The target was a peptidase S24/S26A/S26B/S26C domain-containing protein from Azospirillum.

Target sequence: MRIASRIEQGLEPVIISPCEVLMIEAKVSAGFPSPAADYAEGRIDLAEVLVPHPSATFTLRISGHSMTRAGIHDGDIALVDRSLTARHDDVVVAVLDGELVCKRLLVRRGRTYLAPDTDDPAYRPVDVTDRLGFEVWGVIYSTIRMHRK

Starting minibinder sequence: SDELIRAYFSEEEQERMFREFKRMMERIMALKAKGEEEKLTPEERFVAWPFSPWVNYLMKLDPGSEEYERLMRIAHRNYLPFKAAYLRYLERQ

Structure prediction before any mutation:
């Protein structure tokens, strides 16, 4: 598991350098975008886009197939913000009995569940209400999938 | 990773590394229990925040129990990537 180092509060250890790239905002209409005159040109800073809260953000690599319906796949890079308060339906990284897991947090009628989000019925929700070894570690707000190695 | 650690360190060195980690965690827990977290070293402070779920769980267990020792070893395995990230952060300062 990999971690991009930013430490919240009292530890401001971060190094996120600007990473400007050209953003082309072409309209896709009937498959004939204008080659030049219709493109919006601008630069974006990928560091600001991807990491809005640098001091609280970590990366880790997803392992397994329990979140595929959420569009999260084995080998993806997860962007985890530890400053967010997790809510119902968030995808979270949690510590469960000492191990990090990636699951959907479901909060219903006073019960809390860590649930898979996949078509595979072998994966099942776990009721973590008042469970001693359960704590949310952070909220996954985005993932990066590299289609080419 | 665990495979890289095995490639460079003997079993005795690995056990010494675990004992050092355990001492650090137990110091963090002791200071937290006393409300004296300002006395943490910079490395301990770096560990205490991202590792707070493991610290919190360990503090609920009997230190003499098998469960405590098992969880401490799980925590140690999960700490290695955090330590690596911290060292990379320090190199960039």
């Amino acid at each position: 598991m990999r971690i991009a180092s930013r430490i919240e509060q009292g530890l401001e250890p971060v190094i996120i350098s600007p990473c400007e790239v050209l953003m082309i905002e072409a309209k896709v209409s009937a498959g004939f975008p204008s080659p030049a005159a219709d493109y919006a040109e601008g630069r974006i800073d990928l560091a600001e886009v991807l990491v809005p809260h640098p001091s609280a953000t970590f990366t880790l690599r997803i392992s397994g197939h329990s979140m595929t319906r959420a569009g999260i796949h084995d080998g993806d890079i997860a962007l985890v913000d530890r400053s967010l308060t997790a809510r119902h339906d968030d995808v979270v990284v949690a510590v469960l009995d000492g191990e990090l897991v990636c699951k959907r947090l479901l909060v219903r009628r006073g019960r809390t569940y860590l649930a898979p989000d996949t078509d595979d019925p072998a994966y099942r929700p776990v009721d973590v209400t008042d469970r001693l070894g359960f704590e949310v570690w952070g909220v996954i707000y985005s993932t990066i999938r590299m289609h080419r190695k | 990773s665990d495979e890289l650690i095995r490639a460079y360190f003997s079993e005795e060195e690995q056990e010494r590394m675990f004992r050092e980690f355990k001492r650090m965690m137990e110091r963090i827990m002791a200071l937290k229990a006393k409300g004296e977290e300002e006395k943490l070293t910079p490395e301990e402070r770096f560990v205490a925040w991202p590792f707070s779920p493991w610290v919190n769980y360990l503090m609920k267990l009997d230190p003499g129990s098998e469960e405590y020792e098992r969880l401490m070893r799980i925590a140690h395995r999960n700490y290695l990537p955090f330590k690596a990230a911290y060292l990379r952060y320090l190199e960039r300062q």

All structures and binding effects described here were predicted rather than measured, and experiments might show otherwise.

The starting design served as the initial template, and the substitution N78Y, in its fourth helix, gave a far poorer predicted binder. Asn78 had only grazed target Leu100. The tyrosine variant could not be placed reliably on the target, so its contacts offered no explanation for the loss.

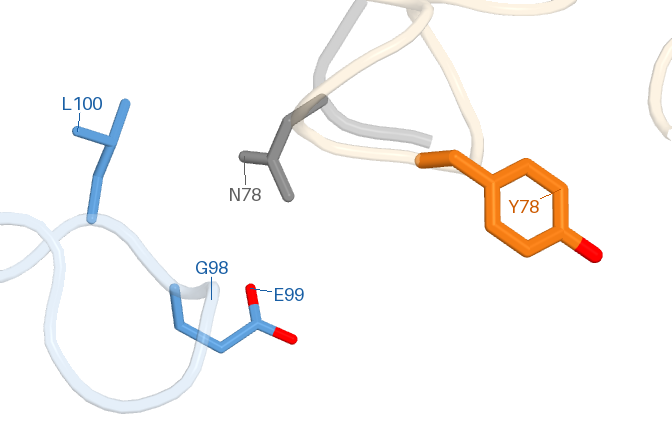
N78Y laid onto the template's pose near target Gly98, Glu99 and Leu100, with the old side chain gray, the new one orange and target residues blue. In every panel, a dashed line is a polar contact in that particular model; the text counts only contacts that most of the models share.

With N56Y, in helix 3, the modelled interface deteriorated sharply. Binder Asn56 had formed a hydrogen bond with Glu135, on a target strand, and the variant had no dependable bound arrangement. A long aromatic side chain probably could not present its hydroxyl where the short amide had met the carboxylate.

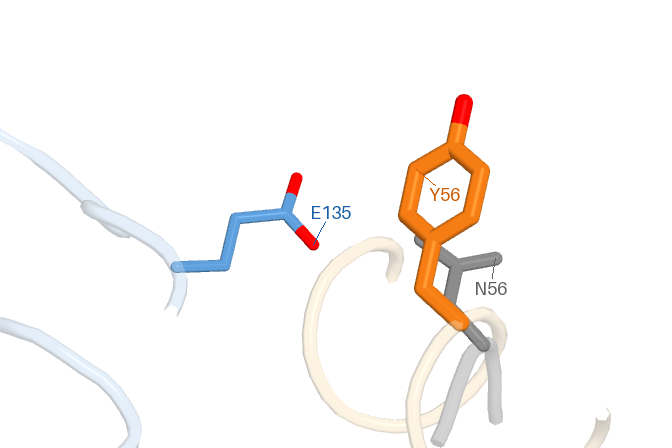
N56Y beside target Glu135.

N56I, at the same position, was also expected to reduce affinity greatly. Again the binding mode was uncertain. Isoleucine is much nearer to asparagine in size but has no side-chain donor, which suggested that the polar contact with target Glu135 mattered in its own right.

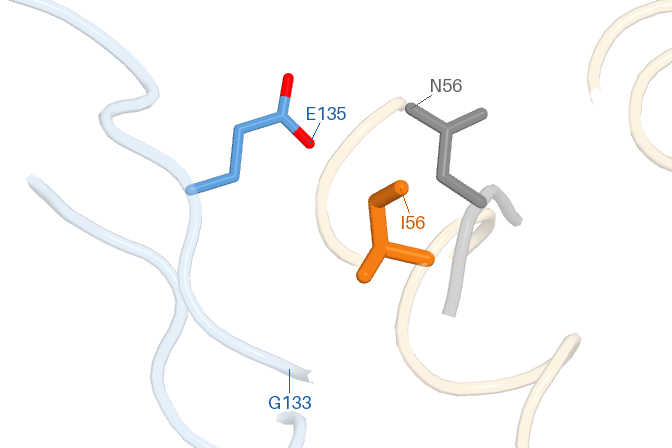
N56I with target Gly133 and Glu135.

The helix 4 substitution L71V produced a far better predicted binder, which became the template. Leu71 had rested against Gly98 in a target loop, whereas Val71 only brushed Asp97 and Gly98. Added contact at this position therefore did not account for the gain. The shorter side chain may have left the loop more room and let the neighbouring binder residues settle against it.

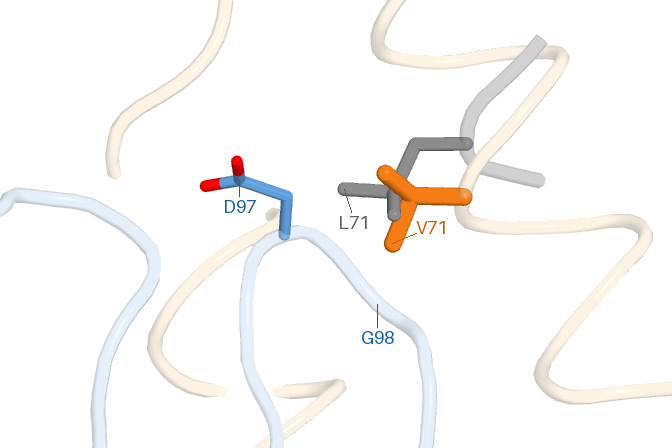
L71V next to target Asp97 and Gly98.

On the Val71 template, the adjacent substitution R70M was expected to reduce affinity. Arg70 had donated a hydrogen bond to the backbone of target Asp97, while Met70 made no lasting contact with the target. Methionine keeps much of arginine's reach but lacks its guanidinium group, so the likely cost was a polar tether to this loop. Arg70 was retained.

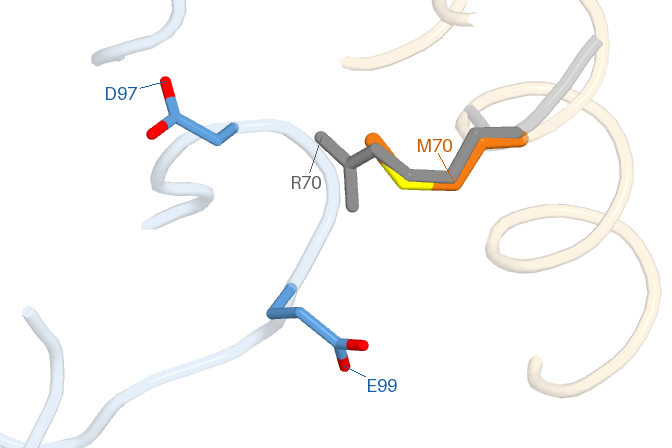
R70M with target Asp97 and Glu99.

The modelled interface deteriorated markedly with N56W. The hydrogen bond from Asn56 to target Glu135 gave way to a glancing contact between the tryptophan and the same residue. Tyrosine, isoleucine and tryptophan had thus all fared badly here, consistent with a site suited to a compact, polar side chain.

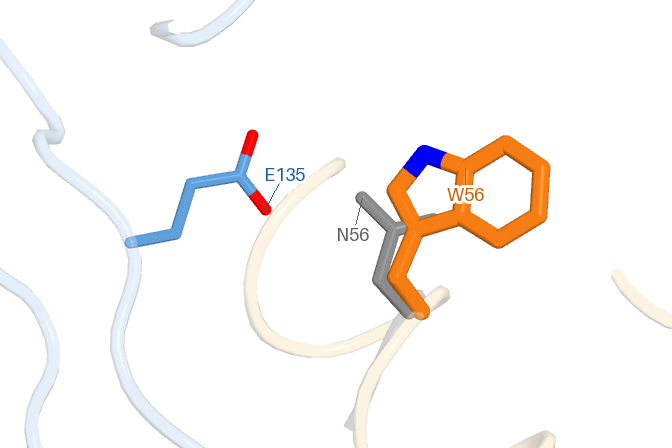
N56W near target Glu135, with the template laid onto the variant's pose.

Shortening binder position 71 further, with V71A, yielded a much poorer predicted binder. Val71 had lightly touched target Asp97 and Gly98, and no reliable complex emerged for alanine. Because valine outranked both a larger and a smaller residue, the position appeared to have a narrow size preference. Alanine may have been too small to support the local packing, although the sparse target contacts could not establish this.

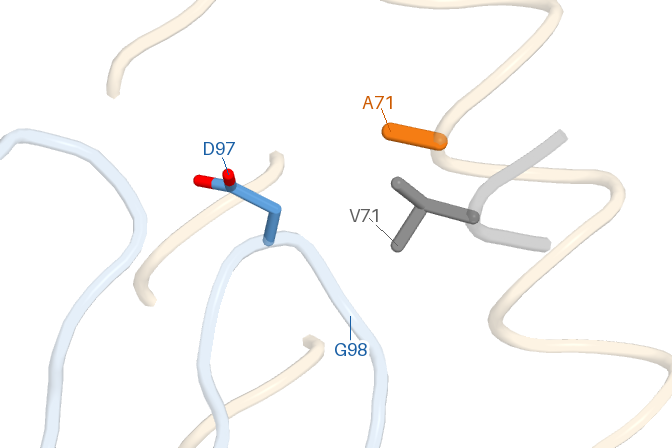
V71A beside target Asp97 and Gly98.

P53K, in helix 3, was expected to reduce affinity severely. Pro53 had nestled against Val95, Glu135 and Trp137 on the target's strands, and the lysine variant had no well-defined position on the target. Although lysine could in principle pair with Glu135, a long, charged chain was probably a poor replacement for a compact nonpolar ring lying against valine and tryptophan.

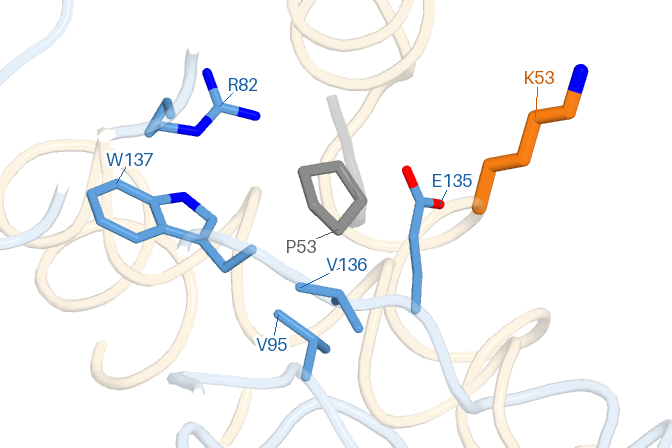
P53K laid onto the template's pose, with target residues including Val95, Glu135 and Trp137.

The helix 4 variant A85H left predicted affinity essentially unchanged. Ala85 had contacted target Glu12. Histidine kept that contact, extended to Pro13 and formed a hydrogen bond with the Pro13 backbone. These additions brought no evident benefit, perhaps because they merely replaced interactions with water, and the template kept alanine.

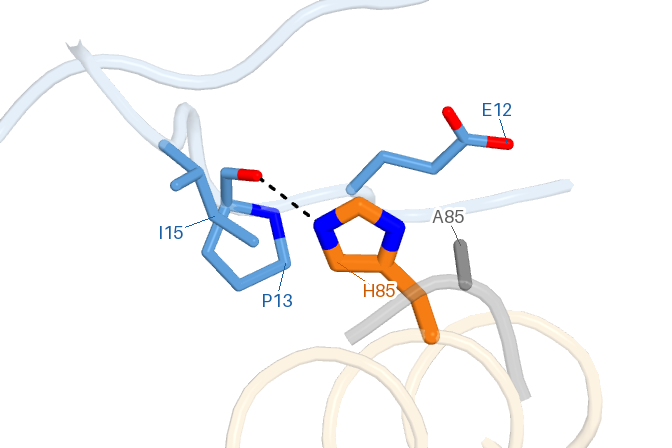
A85H with target Glu12, Pro13 and Ile15.

Q93K, at the binder's C terminus, was neither a better nor a poorer predicted binder. Neither glutamine nor lysine engaged the target consistently, so the added positive charge presumably had no partner. The substitution was not carried forward.

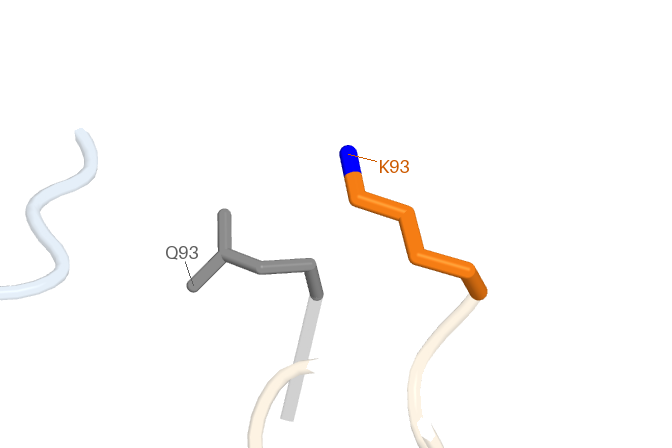
Q93K with the template laid onto the variant's pose and no target residue near enough to be drawn.

When N78Y was introduced again, now alongside Val71, the modelled interface improved, and the variant became the template. In place of the marginal contact between Asn78 and target Leu100, Tyr78 lay against Leu100 and formed hydrogen bonds with target Glu99 and the backbones of Ile7 and Leu100. Its ring and hydroxyl seemed well matched to this partly nonpolar, partly polar site. The background in which the same substitution had fared so poorly differed only in having Leu71, so the effect of Tyr78 depended on a residue two helical turns away. Valine may have allowed helix 4 to sit in a way that accommodated the ring.

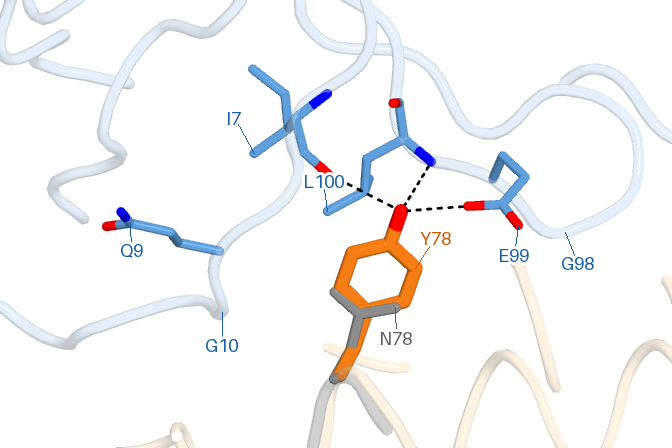
N78Y among target residues including Ile7, Glu99 and Leu100.

The paired helix 3 substitutions F46Y and Y57I had little net effect on predicted affinity. Binder position 46 made no persistent target contact with either side chain. Tyr57 had lain against target Asp97, Leu132 and Gly133, whereas Ile57 met Val95, Gly133, Phe134 and Glu135. Nearby, binder Asn56 lost its hydrogen bond to Glu135 while remaining in contact, and binder Lys60 gained a salt bridge to that glutamate. These changes may have offset one another, but neither substitution was examined alone, and neither was kept.

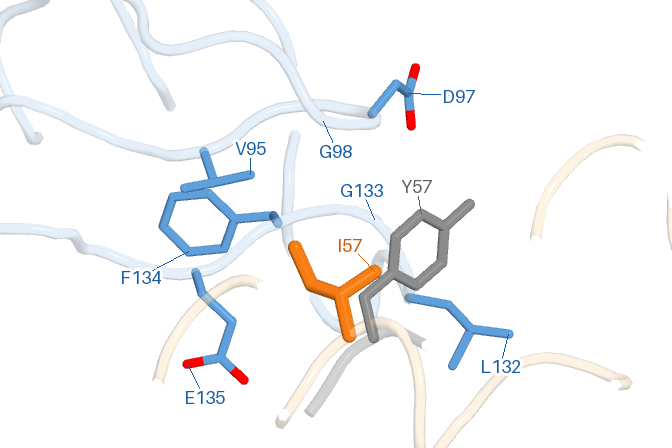
Y57I with target residues including Val95, Asp97, Leu132, Gly133 and Glu135.

I74L, in helix 4, gave a predicted binder comparable to the template. Leucine covered target Gly98 and Glu99 as isoleucine had, suggesting that either branching pattern could serve. The salt bridge between binder Arg77 and target Glu99 disappeared without apparent cost. The template retained Ile74.

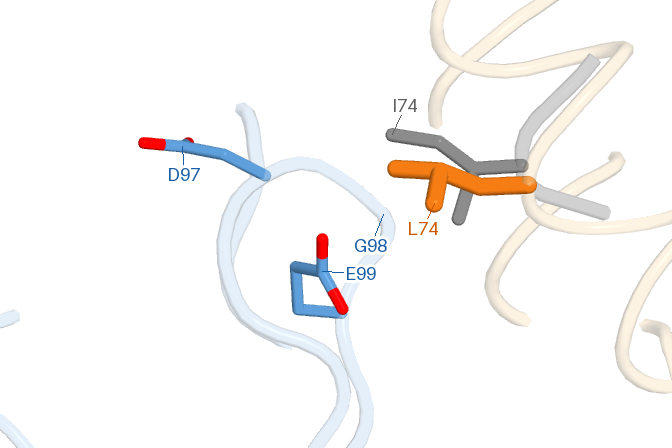
I74L beside target Asp97, Gly98 and Glu99.

Together, P50L in helix 3 and F82R in helix 4 were expected to enhance affinity, and both entered the template. Leu50 preserved the proline's contact with target Phe58 and its backbone hydrogen bond to Trp137, and also reached target Leu11. Binder Phe82 had touched target Leu11, Pro13 and Phe58; the arginine instead ran along Gly10 and Glu12, forming a salt bridge with the latter. Elsewhere, binder Phe46 gained contact with target Pro13, and binder Tyr78 with target Leu11. The nonpolar residues vacated by the phenylalanine thus stayed covered while a charge pair was added. This plausibly explained the gain, although it could not be assigned to either substitution alone.

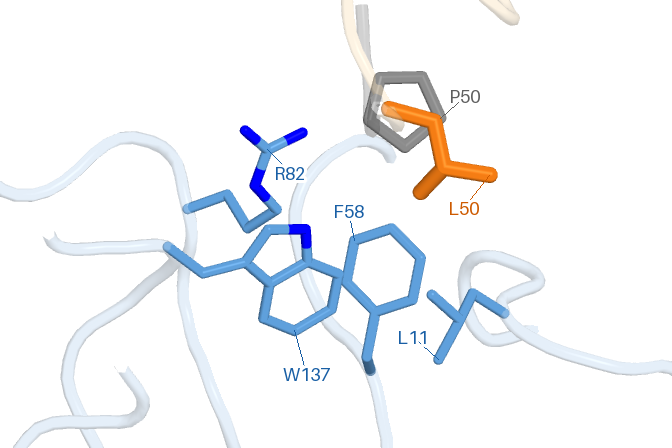
P50L with target Leu11, Phe58, Arg82 and Trp137.

At the binder's N terminus, S1K made no appreciable difference to expected affinity. Ser1 had scarcely reached target Glu8, whereas Lys1 leaned on it and formed a hydrogen bond between the two backbones. A contact between a chain end and a loop may have been too mobile to contribute much, and serine was retained.

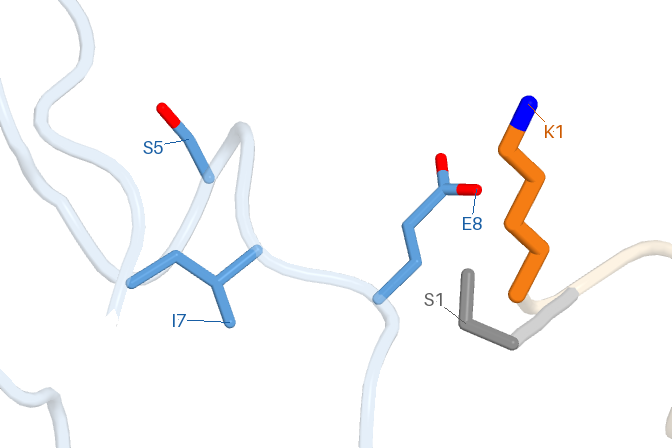
S1K near target Ser5, Ile7 and Glu8.

The best design overall carried P50L, L71V, N78Y and F82R. It was a far better predicted binder than the starting design, and its interface was modelled with confidence.

Final minibinder sequence: SDELIRAYFSEEEQERMFREFKRMMERIMALKAKGEEEKLTPEERFVAWLFSPWVNYLMKLDPGSEEYERVMRIAHRYYLPRKAAYLRYLERQ

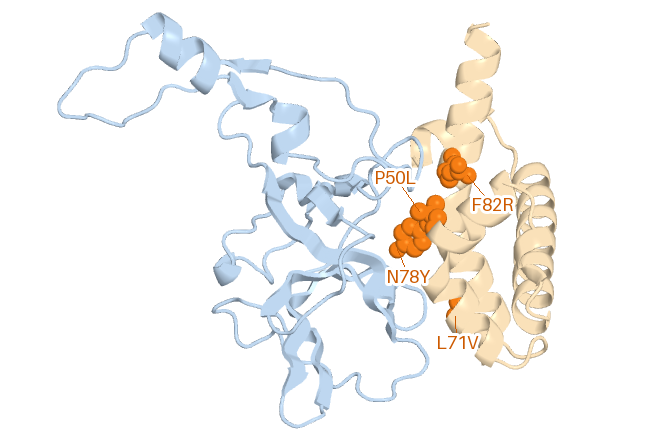
The final complex, with the target pale blue, the binder pale orange and the side chains introduced by P50L, L71V, N78Y and F82R as orange spheres.

Taken together, the predictions favored a binder whose helix 3 laid nonpolar side chains across the target's strands: Trp49 and Leu50 against Phe58, and Pro53 and Trp54 against Val95 and Trp137. Hydrogen bonds surrounded this patch, from binder Ser52 and the Trp49 backbone to target Arg82, from the Leu50 backbone to target Trp137, and from Trp54 to the target Gly98 backbone, although positions 49, 52 and 54 were never varied. Position 56 was best served by a small polar residue facing target Glu135.

On helix 4, the predictions favored a hydrogen-bond donor, Arg70, for the target Asp97 backbone, the intermediate size of Val71, and isoleucine or leucine at position 74 over target Gly98 and Glu99. They also favored Tyr78 against target Glu99 and Leu100, provided Val71 was present, and binder Arg82 opposite target Glu12 in combination with Leu50. They disfavored bulky or hydrophobic residues at binder position 56, lysine at 53, methionine at 70, and leucine or alanine at 71. Extra contacts at positions 1 and 85, or an added charge at 93, offered no predicted advantage.